The target is an acylphosphatase from Pseudomonadota, a small enzyme that hydrolyses acyl phosphates. The site spans two helices, two loops and the neighbouring strands.

Target sequence: MTGVYRFRVRGRVQGVGFRQATQRRASQLGLDGWVRNLADGSVEGLAAGAPAALERLRQWLQHGPPTAWVDALDWQADAEPVEAGAGYQVRR

The binder is a nanobody, starting from: QVQLQESGGGLVQPGGSLRLSCAASGFTSSIKGMSWVRQAPGEGREWVSSIDYVLDIPYYDDSVKGRFTIARDNVKNTLYLLMDSLKSDDTAVYYCTTKMTRPWTGRKYEVWGQGTQVTVSS

In silico complex, binder last:
């Protein structure tokens, strides 16, 4: 069974490799989706895949890579379609 | 408590290679990840590469991916940046850095080295 979640991360999360670390972690977990920087300094993304993999990504996003400091994570189920097998991408 | 010292910079022609080192000392067992950040004259700091010690995963800025390799030696407490196919745009002072948390207060702070100059010119 596949779930889809949208997330937003606030903190010192831009310019510290956060998107690239998220792409690597999500790919390790077999998730599809994307991650991007927002103009307000936060990072936003979408992840789709197995519920157990999604929960592991959610747990990792609470802290992010060691180069970042996460102050808040918003994690919410989403209806946006994600093509299975498309991979996990860093967006502009 | 943790101190960082970069070395290995220098002058190189375009297409050349350098290996930077970052020696860590003090309570290095508390380091959970390390980064290379660079700053060209008159520019802001630019993240280059990091390695996550918990997941043992390197990651790179797109401008250096495929050309630079980050690696560590835990026995020597040394972080490396192997730079190949250097371009004039890579000219900068390169710093190693890590983010730390004080154990008693939970306060976050950054540790930076003094930097090592890399100059790529014909």
């Amino acid at each position: 069974m596949t779930g889809v979640y949208r997330f937003r991360v606030r903190g010192r999360v831009q310019g510290v490799g956060f998107r690239q670390a998220t792409q690597r972690r999500a790919s390790q977990l077999g998730l599809d989706g994307w991650v991007r920087n927002l103009a307000d300094g936060s990072v936003e993304g979408l992840a789709a895949g197995a519920p157990a993999a999604l929960e592991r990504l959610r747990q990792w996003l609470q802290h992010g890579p060691p180069t970042a400091w996460v102050d808040a994570l918003d994690w919410q189920a989403d209806a946006e379609p994600v093509e299975a097998g498309a991979g996990y991408q860093v967006r502009r | 408590q943790v101190q960082l010292q970069e070395s290995g910079g220098g002058l190189v022609q375009p297409g050349g290679s350098l290996r930077l080192s970052c020696a860590a000392s003090g309570f290095t067992s508390s380091i959970k990840g390390m980064s290379w950040v660079r700053q060209a004259p008159g520019e802001g700091r630019e993240w280059v590469s990091s390695i996550d010690y918990v997941l043992d995963i390197p990651y790179y800025d797109d401008s250096v991916k495929g050309r630079f390799t980050i690696a560590r030696d835990n026995v020597k407490n040394t972080l490396y940046l192997l730079m190949d196919s250097l371009k004039s745009d890579d000219t900068a002072v390169y710093y190693c850095t890590t983010k730390m948390t004080r154990p008693w207060t939970g306060r976050k702070y950054e540790v930076w080295g003094q930097g090592t100059q890399v100059t790529v010119s014909s």

All structures and binding outcomes here are computed rather than measured. Residues are numbered sequentially along each chain, not by an antibody scheme. Every mutation is in the binder, and each variant is built on the running best and compared with it.

## Position 58

Q: Is the P58→T variant predicted to bind the target more strongly?

A: Yes, it appears to, and it becomes the running best. In CDR2, proline makes no lasting contact, whereas threonine's backbone hydrogen-bonds to target R24. Proline's rigid ring and missing amide hydrogen may prevent that bond. Binder L55 also gains contacts with target R25, Q28 and W60, although binder K99 stops packing against target T67 and A68.

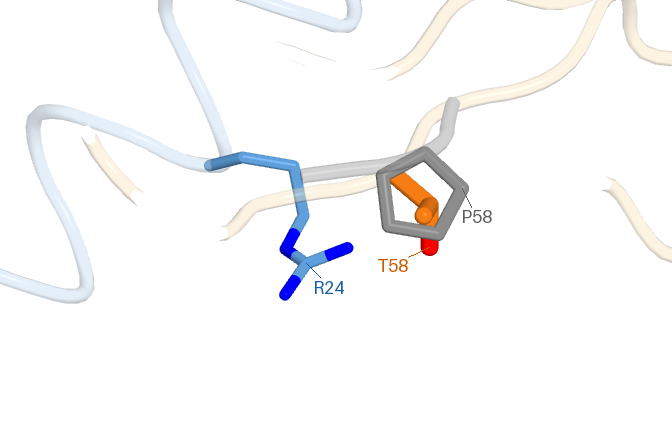
P58→T beside target R24, with the old side chain gray, the new one orange and target residues blue. The close-ups each come from a single predicted structure, whose polar contacts are dashed; the discussion ignores those that don't recur across predictions.

## Positions 34, 59 and 99

Q: What does M34→V + Y59→M + K99→Y do to affinity?

A: Predicted affinity decreases sharply, so the running best stands. Beforehand, binder Y59 lies against target G17, Q20, A21 and P65, binder K99 engages target P66, A68 and W69, and M34 in CDR1 has no stable contact. The variant cannot be placed reliably, and no single mutation can be blamed.

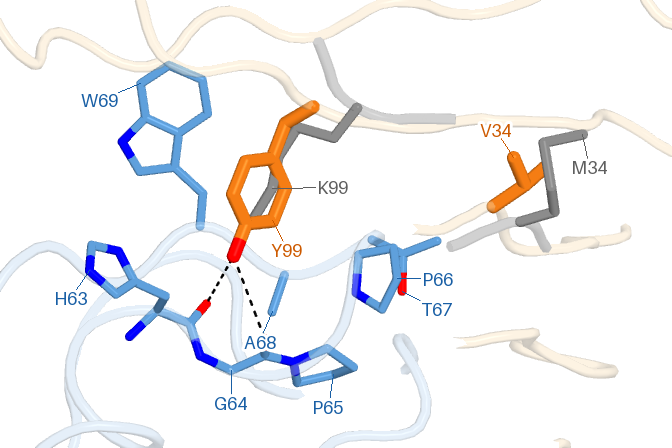
K99→Y + M34→V, with target residues H63 through W69.

## Position 56

Q: How does predicted affinity change with D56→L?

A: It holds steady, and the mutation is not kept. Neither side chain at this CDR2 position touches the target consistently, which may explain the indifference. Binder L55 loses contact with target W60 at no evident cost.

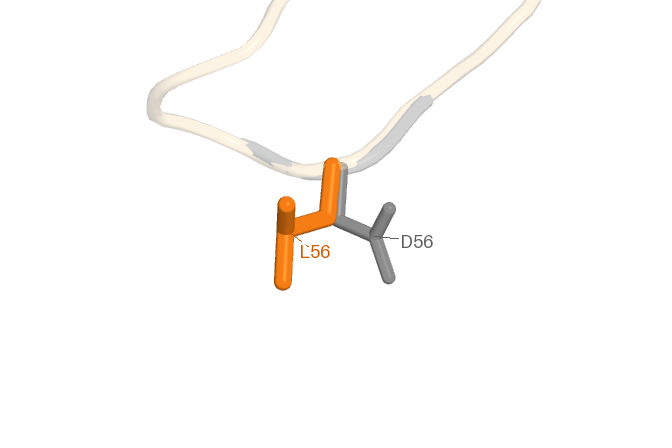
D56→L, with no target residue near enough to draw.

## Position 108

Q: Is K108→R expected to strengthen binding?

A: Yes, modelled binding is stronger, and the mutation is carried forward. Both CDR3 side chains rest against target W69, but arginine adds a salt bridge to target D71. Its broad, flat guanidinium group probably suits reaching the carboxylate while staying against the ring. Binder E110 meanwhile loses its packing with target W69.

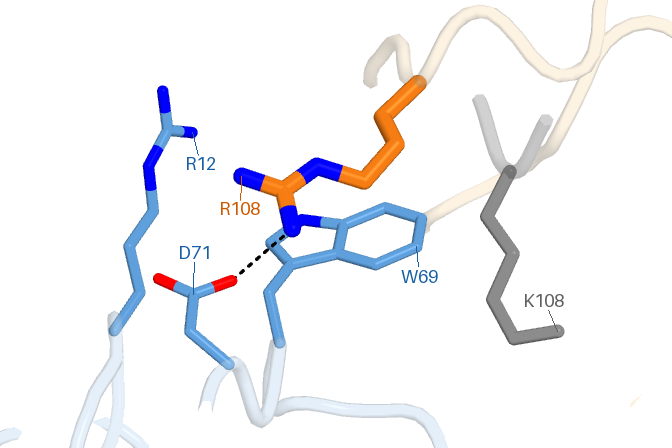
K108→R, with target R12, W69 and D71.

## Position 59

Q: What effect does Y59→G have on affinity?

A: Computed affinity decreases greatly, so tyrosine stays. Its ring extends from CDR2 over target G17, Q20 and A21, where a loop meets a helix. Glycine keeps none of these contacts and presumably leaves the patch uncovered.

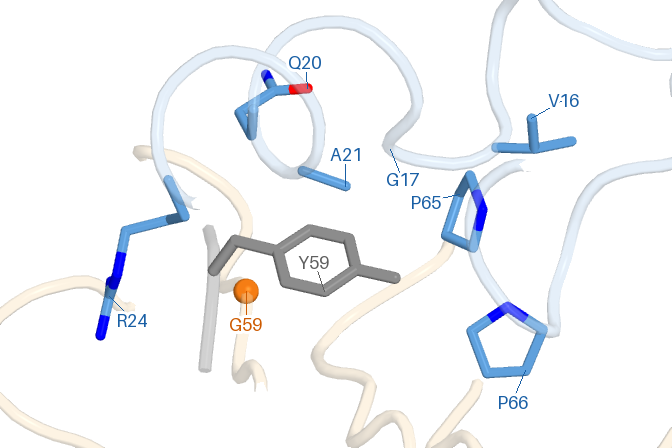
Y59→G, with target residues including G17, Q20 and A21.

## Position 52

Q: What happens to predicted affinity with D52→V?

A: It falls, and the variant is set aside. Valine touches target P66 from CDR2 just as aspartate does, but the binder shifts. New contacts form with target G15, V16 and R24, while binder L55 leaves target R25 and W60 and binder I57 leaves target Q28. The losses along the helices may outweigh the gains.

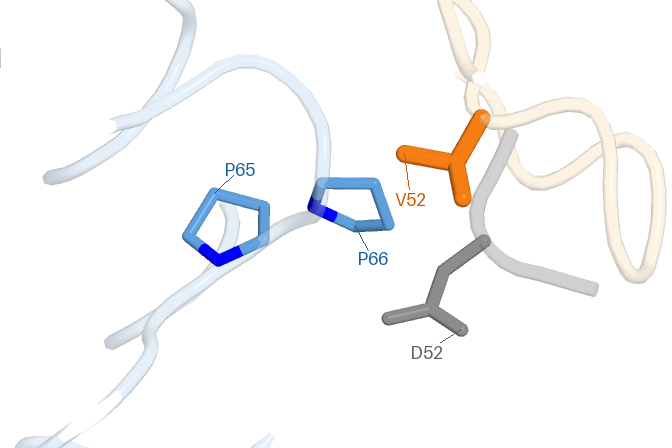
D52→V, with target P65 and P66.

## Position 52 again

Q: Is the D52→K variant predicted to bind more strongly?

A: No, it is predicted to bind far more weakly, and aspartate remains. No dependable bound arrangement emerges, so the contacts cannot be compared. A longer, oppositely charged side chain may fit poorly beside target P66.

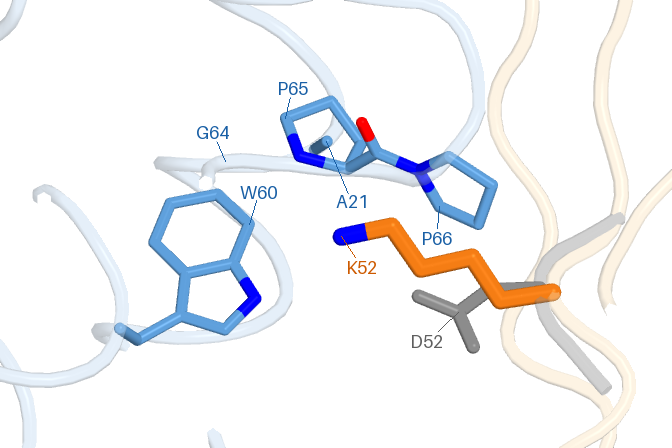
D52→K laid onto the earlier design's pose, with target A21, W60, G64, P65 and P66.

## Position 110

Q: How does E110→D affect affinity?

A: Predicted affinity increases, giving a new running best. Glutamate in CDR3 only grazes target R12, whereas aspartate forms a salt bridge with it and a hydrogen bond to target W69. The charge is unchanged, so the shorter chain probably positions it better. Elsewhere, binder W47, S50 and K99 gain contacts with target T67, P66 and H63 respectively, while binder D52 leaves target P66 and binder Y59 leaves target G17.

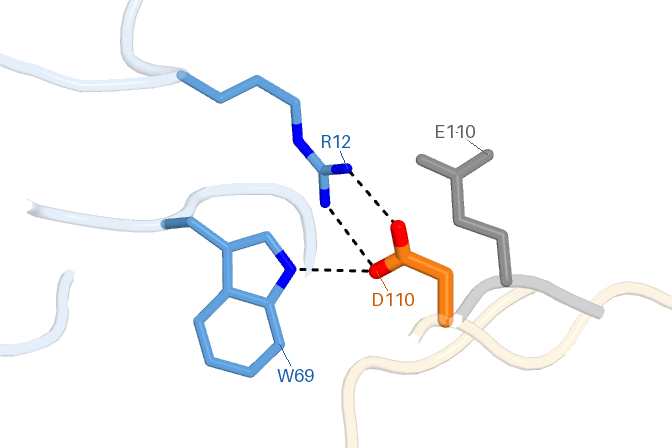
E110→D, with target R12 and W69.

## Position 50

Q: How does predicted affinity respond to S50→A?

A: It falls steeply, so serine stays in CDR2. Serine sits against target P66, which alanine hardly reaches. Binder K99 also loses hydrogen bonds to the target backbone at H63 and P65, and binder L55 loses target R25. The small hydroxyl may help seat a much wider stretch of interface.

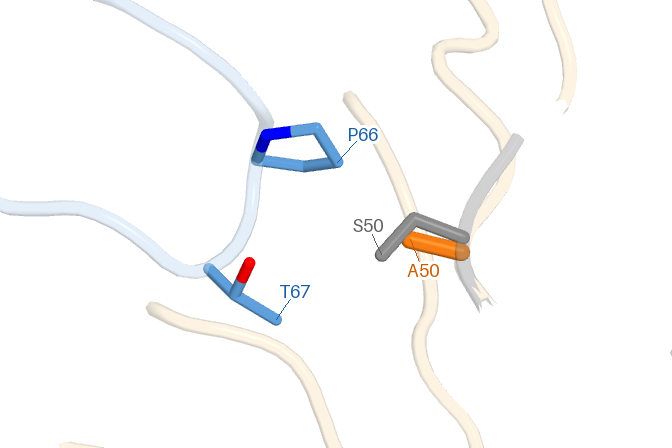
S50→A, with target P66 and T67.

## Position 57

Q: Is I57→L predicted to tighten binding?

A: Yes, it appears to, and it joins the running best. Isoleucine in CDR2 contacts only target R24, while leucine lies along R24, R25 and Q28 of that helix. Branching farther from the backbone seems to match the surface better, even though binder Y59 loses target Q20.

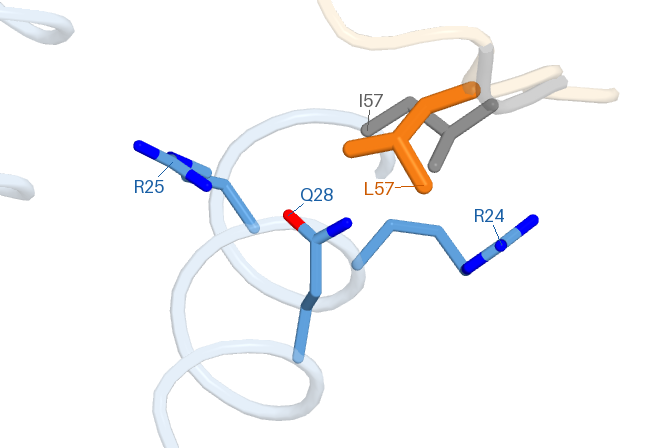
I57→L, with target R24, R25 and Q28.

## Position 99

Q: What does K99→P do to affinity?

A: Modelled affinity decreases, and lysine is retained. From CDR3, lysine hydrogen-bonds to the target backbone at H63, P65 and A68 and packs against target P66 and W69. Proline offers only packing, with target T67 and W69, and the binder shifts, trading several other contacts. The target loop likely favors a donor for its carbonyls, which proline cannot supply.

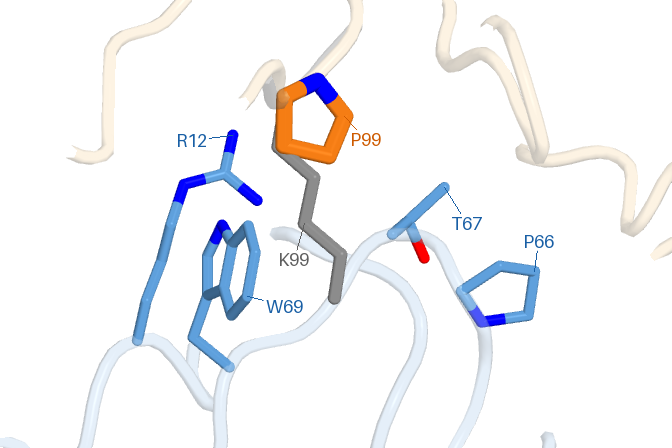
K99→P, with the old binder laid onto the new pose, beside target R12, P66, T67 and W69.

## Position 100

Q: What change in predicted affinity follows M100→L?

A: It stays about level, and the running best is unchanged. Both side chains merely brush target W69, so this CDR3 position probably contributes little with either.

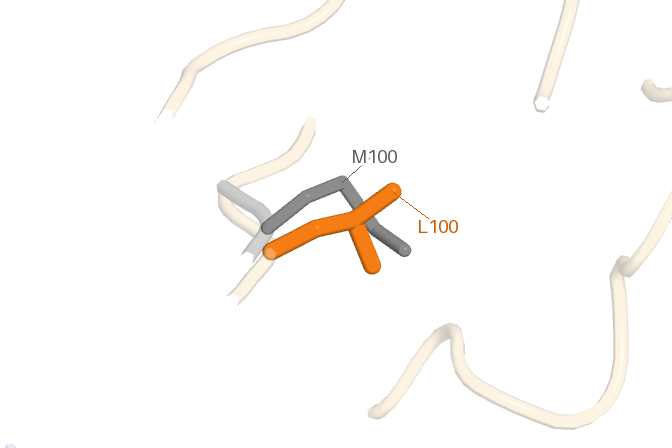
M100→L, with no target residue close enough to show.

## Position 108 again

Q: Is the R108→F variant expected to bind more strongly?

A: No, predicted binding is much weaker, so arginine stays. Phenylalanine still lies against target W69 but cannot form the salt bridge to target D71. Other contacts rearrange, including loss of the bond from binder K99 to target H63. Alongside the lysine comparison, this suggests that packing needs the support of a well-placed positive charge.

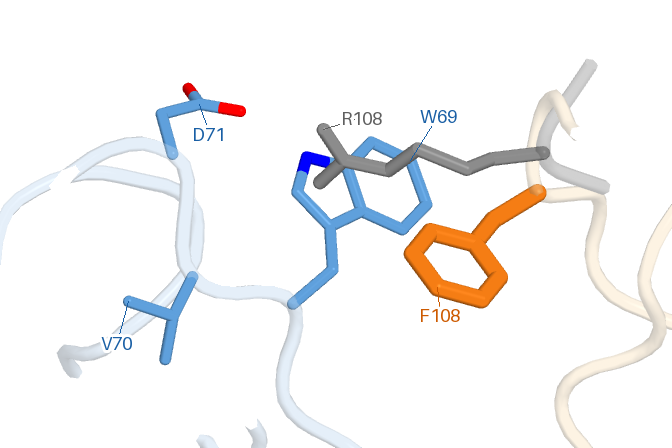
R108→F, with target W69, V70 and D71.

## Positions 51, 55 and 59

Q: What effect does I51→V + L55→Y + Y59→W have on affinity?

A: Computed affinity increases, and all three CDR2 mutations are carried forward. At position 59, tyrosine contacts target A21, R24 and P65, whereas tryptophan covers target Q20, A21, P65 and P66 and hydrogen-bonds to the backbone of target G17. Binder Y55 keeps leucine's contact with target R25, adding target W60 and a backbone hydrogen bond to target Q28. Position 51 only skims target P66 either way, and binder W47 loses target T67. The larger rings plausibly fill the interface better, but this variant cannot apportion the credit.

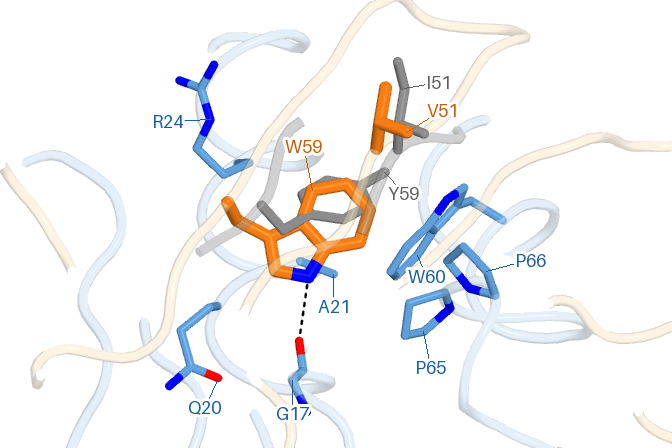
Y59→W + I51→V, with target G17, Q20, A21, R24, W60, P65 and P66.

## Position 55

Q: How does predicted affinity change with Y55→V?

A: It holds steady, and tyrosine stays. Valine preserves the packing against target R25 and W60 and the backbone hydrogen bond to target Q28, while binder D52 gains a hydrogen bond to target W60. An aromatic ring therefore seems unnecessary here.

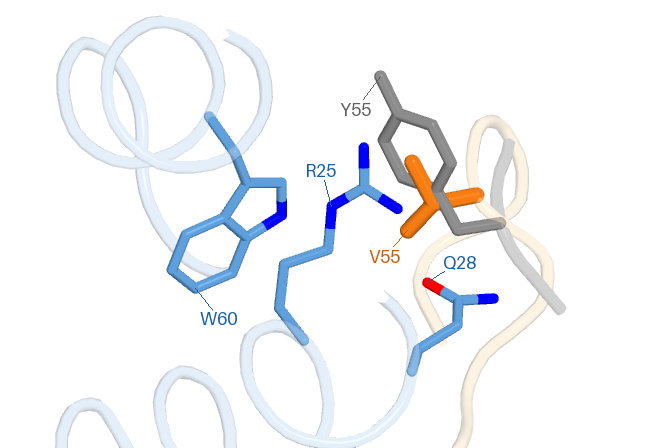
Y55→V, with target R25, Q28 and W60.

## Position 110 again

Q: Is the D110→Q variant predicted to bind more strongly?

A: No, modelled binding is far weaker, and aspartate is kept. Glutamine hydrogen-bonds to target R12 and W69, but the salt bridge is gone, and a new contact between binder S35 and target T67 does not compensate. Since glutamate also trails aspartate, both charge and length probably matter.

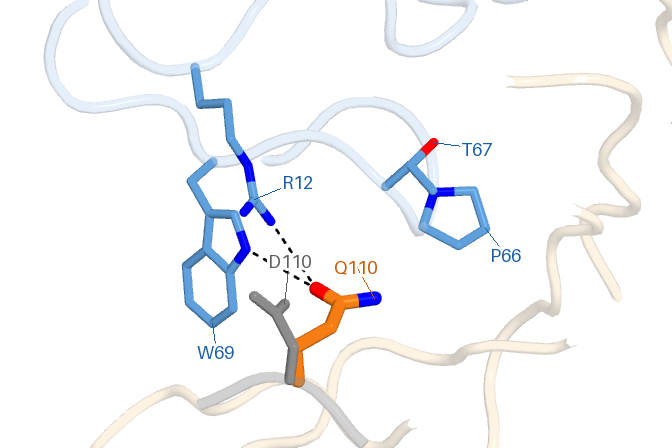
D110→Q, with target R12, P66, T67 and W69.

## What the target wants

The best design overall carries I51→V + L55→Y + I57→L + P58→T + Y59→W + K108→R + E110→D. It is predicted to bind far better than the start, with a confidently modelled interface.

Final sequence: QVQLQESGGGLVQPGGSLRLSCAASGFTSSIKGMSWVRQAPGEGREWVSSVDYVYDLTWYDDSVKGRFTIARDNVKNTLYLLMDSLKSDDTAVYYCTTKMTRPWTGRRYDVWGQGTQVTVSS

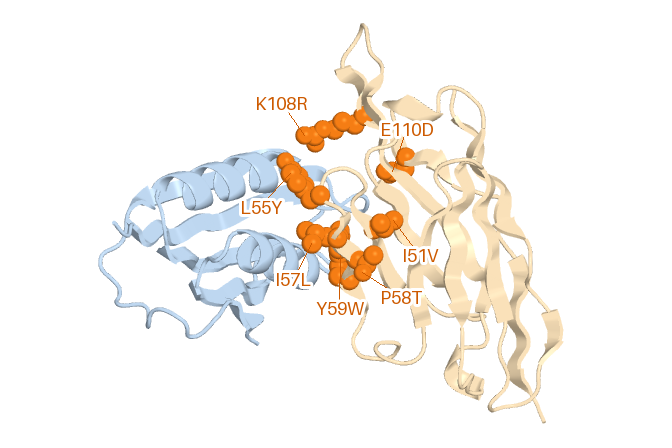
The final complex, with the target pale blue, the binder pale orange and side chains that differ from the start as orange spheres.

In CDR3, the predictions favor precisely placed charges: lysine at 99 to bond with the target's backbone, arginine at 108 to pair with target D71, and aspartate at 110 to pair with target R12. All three also engage target W69.

In CDR2, they favor a close fit: serine at 50 against target P66, leucine at 57 along the helix, and threonine rather than proline at 58 for a backbone bond to target R24. A large aromatic suits position 59, with tryptophan tested only in combination. Framework W47 covers target V16, G17 and Q20 but is never varied. Binder positions 55, 56 and 100 tolerate the alternatives tried.

The predictions disfavor removing either salt bridge, trimming the side chains at 50 or 59, placing proline at 99, and replacing binder D52 with valine or lysine.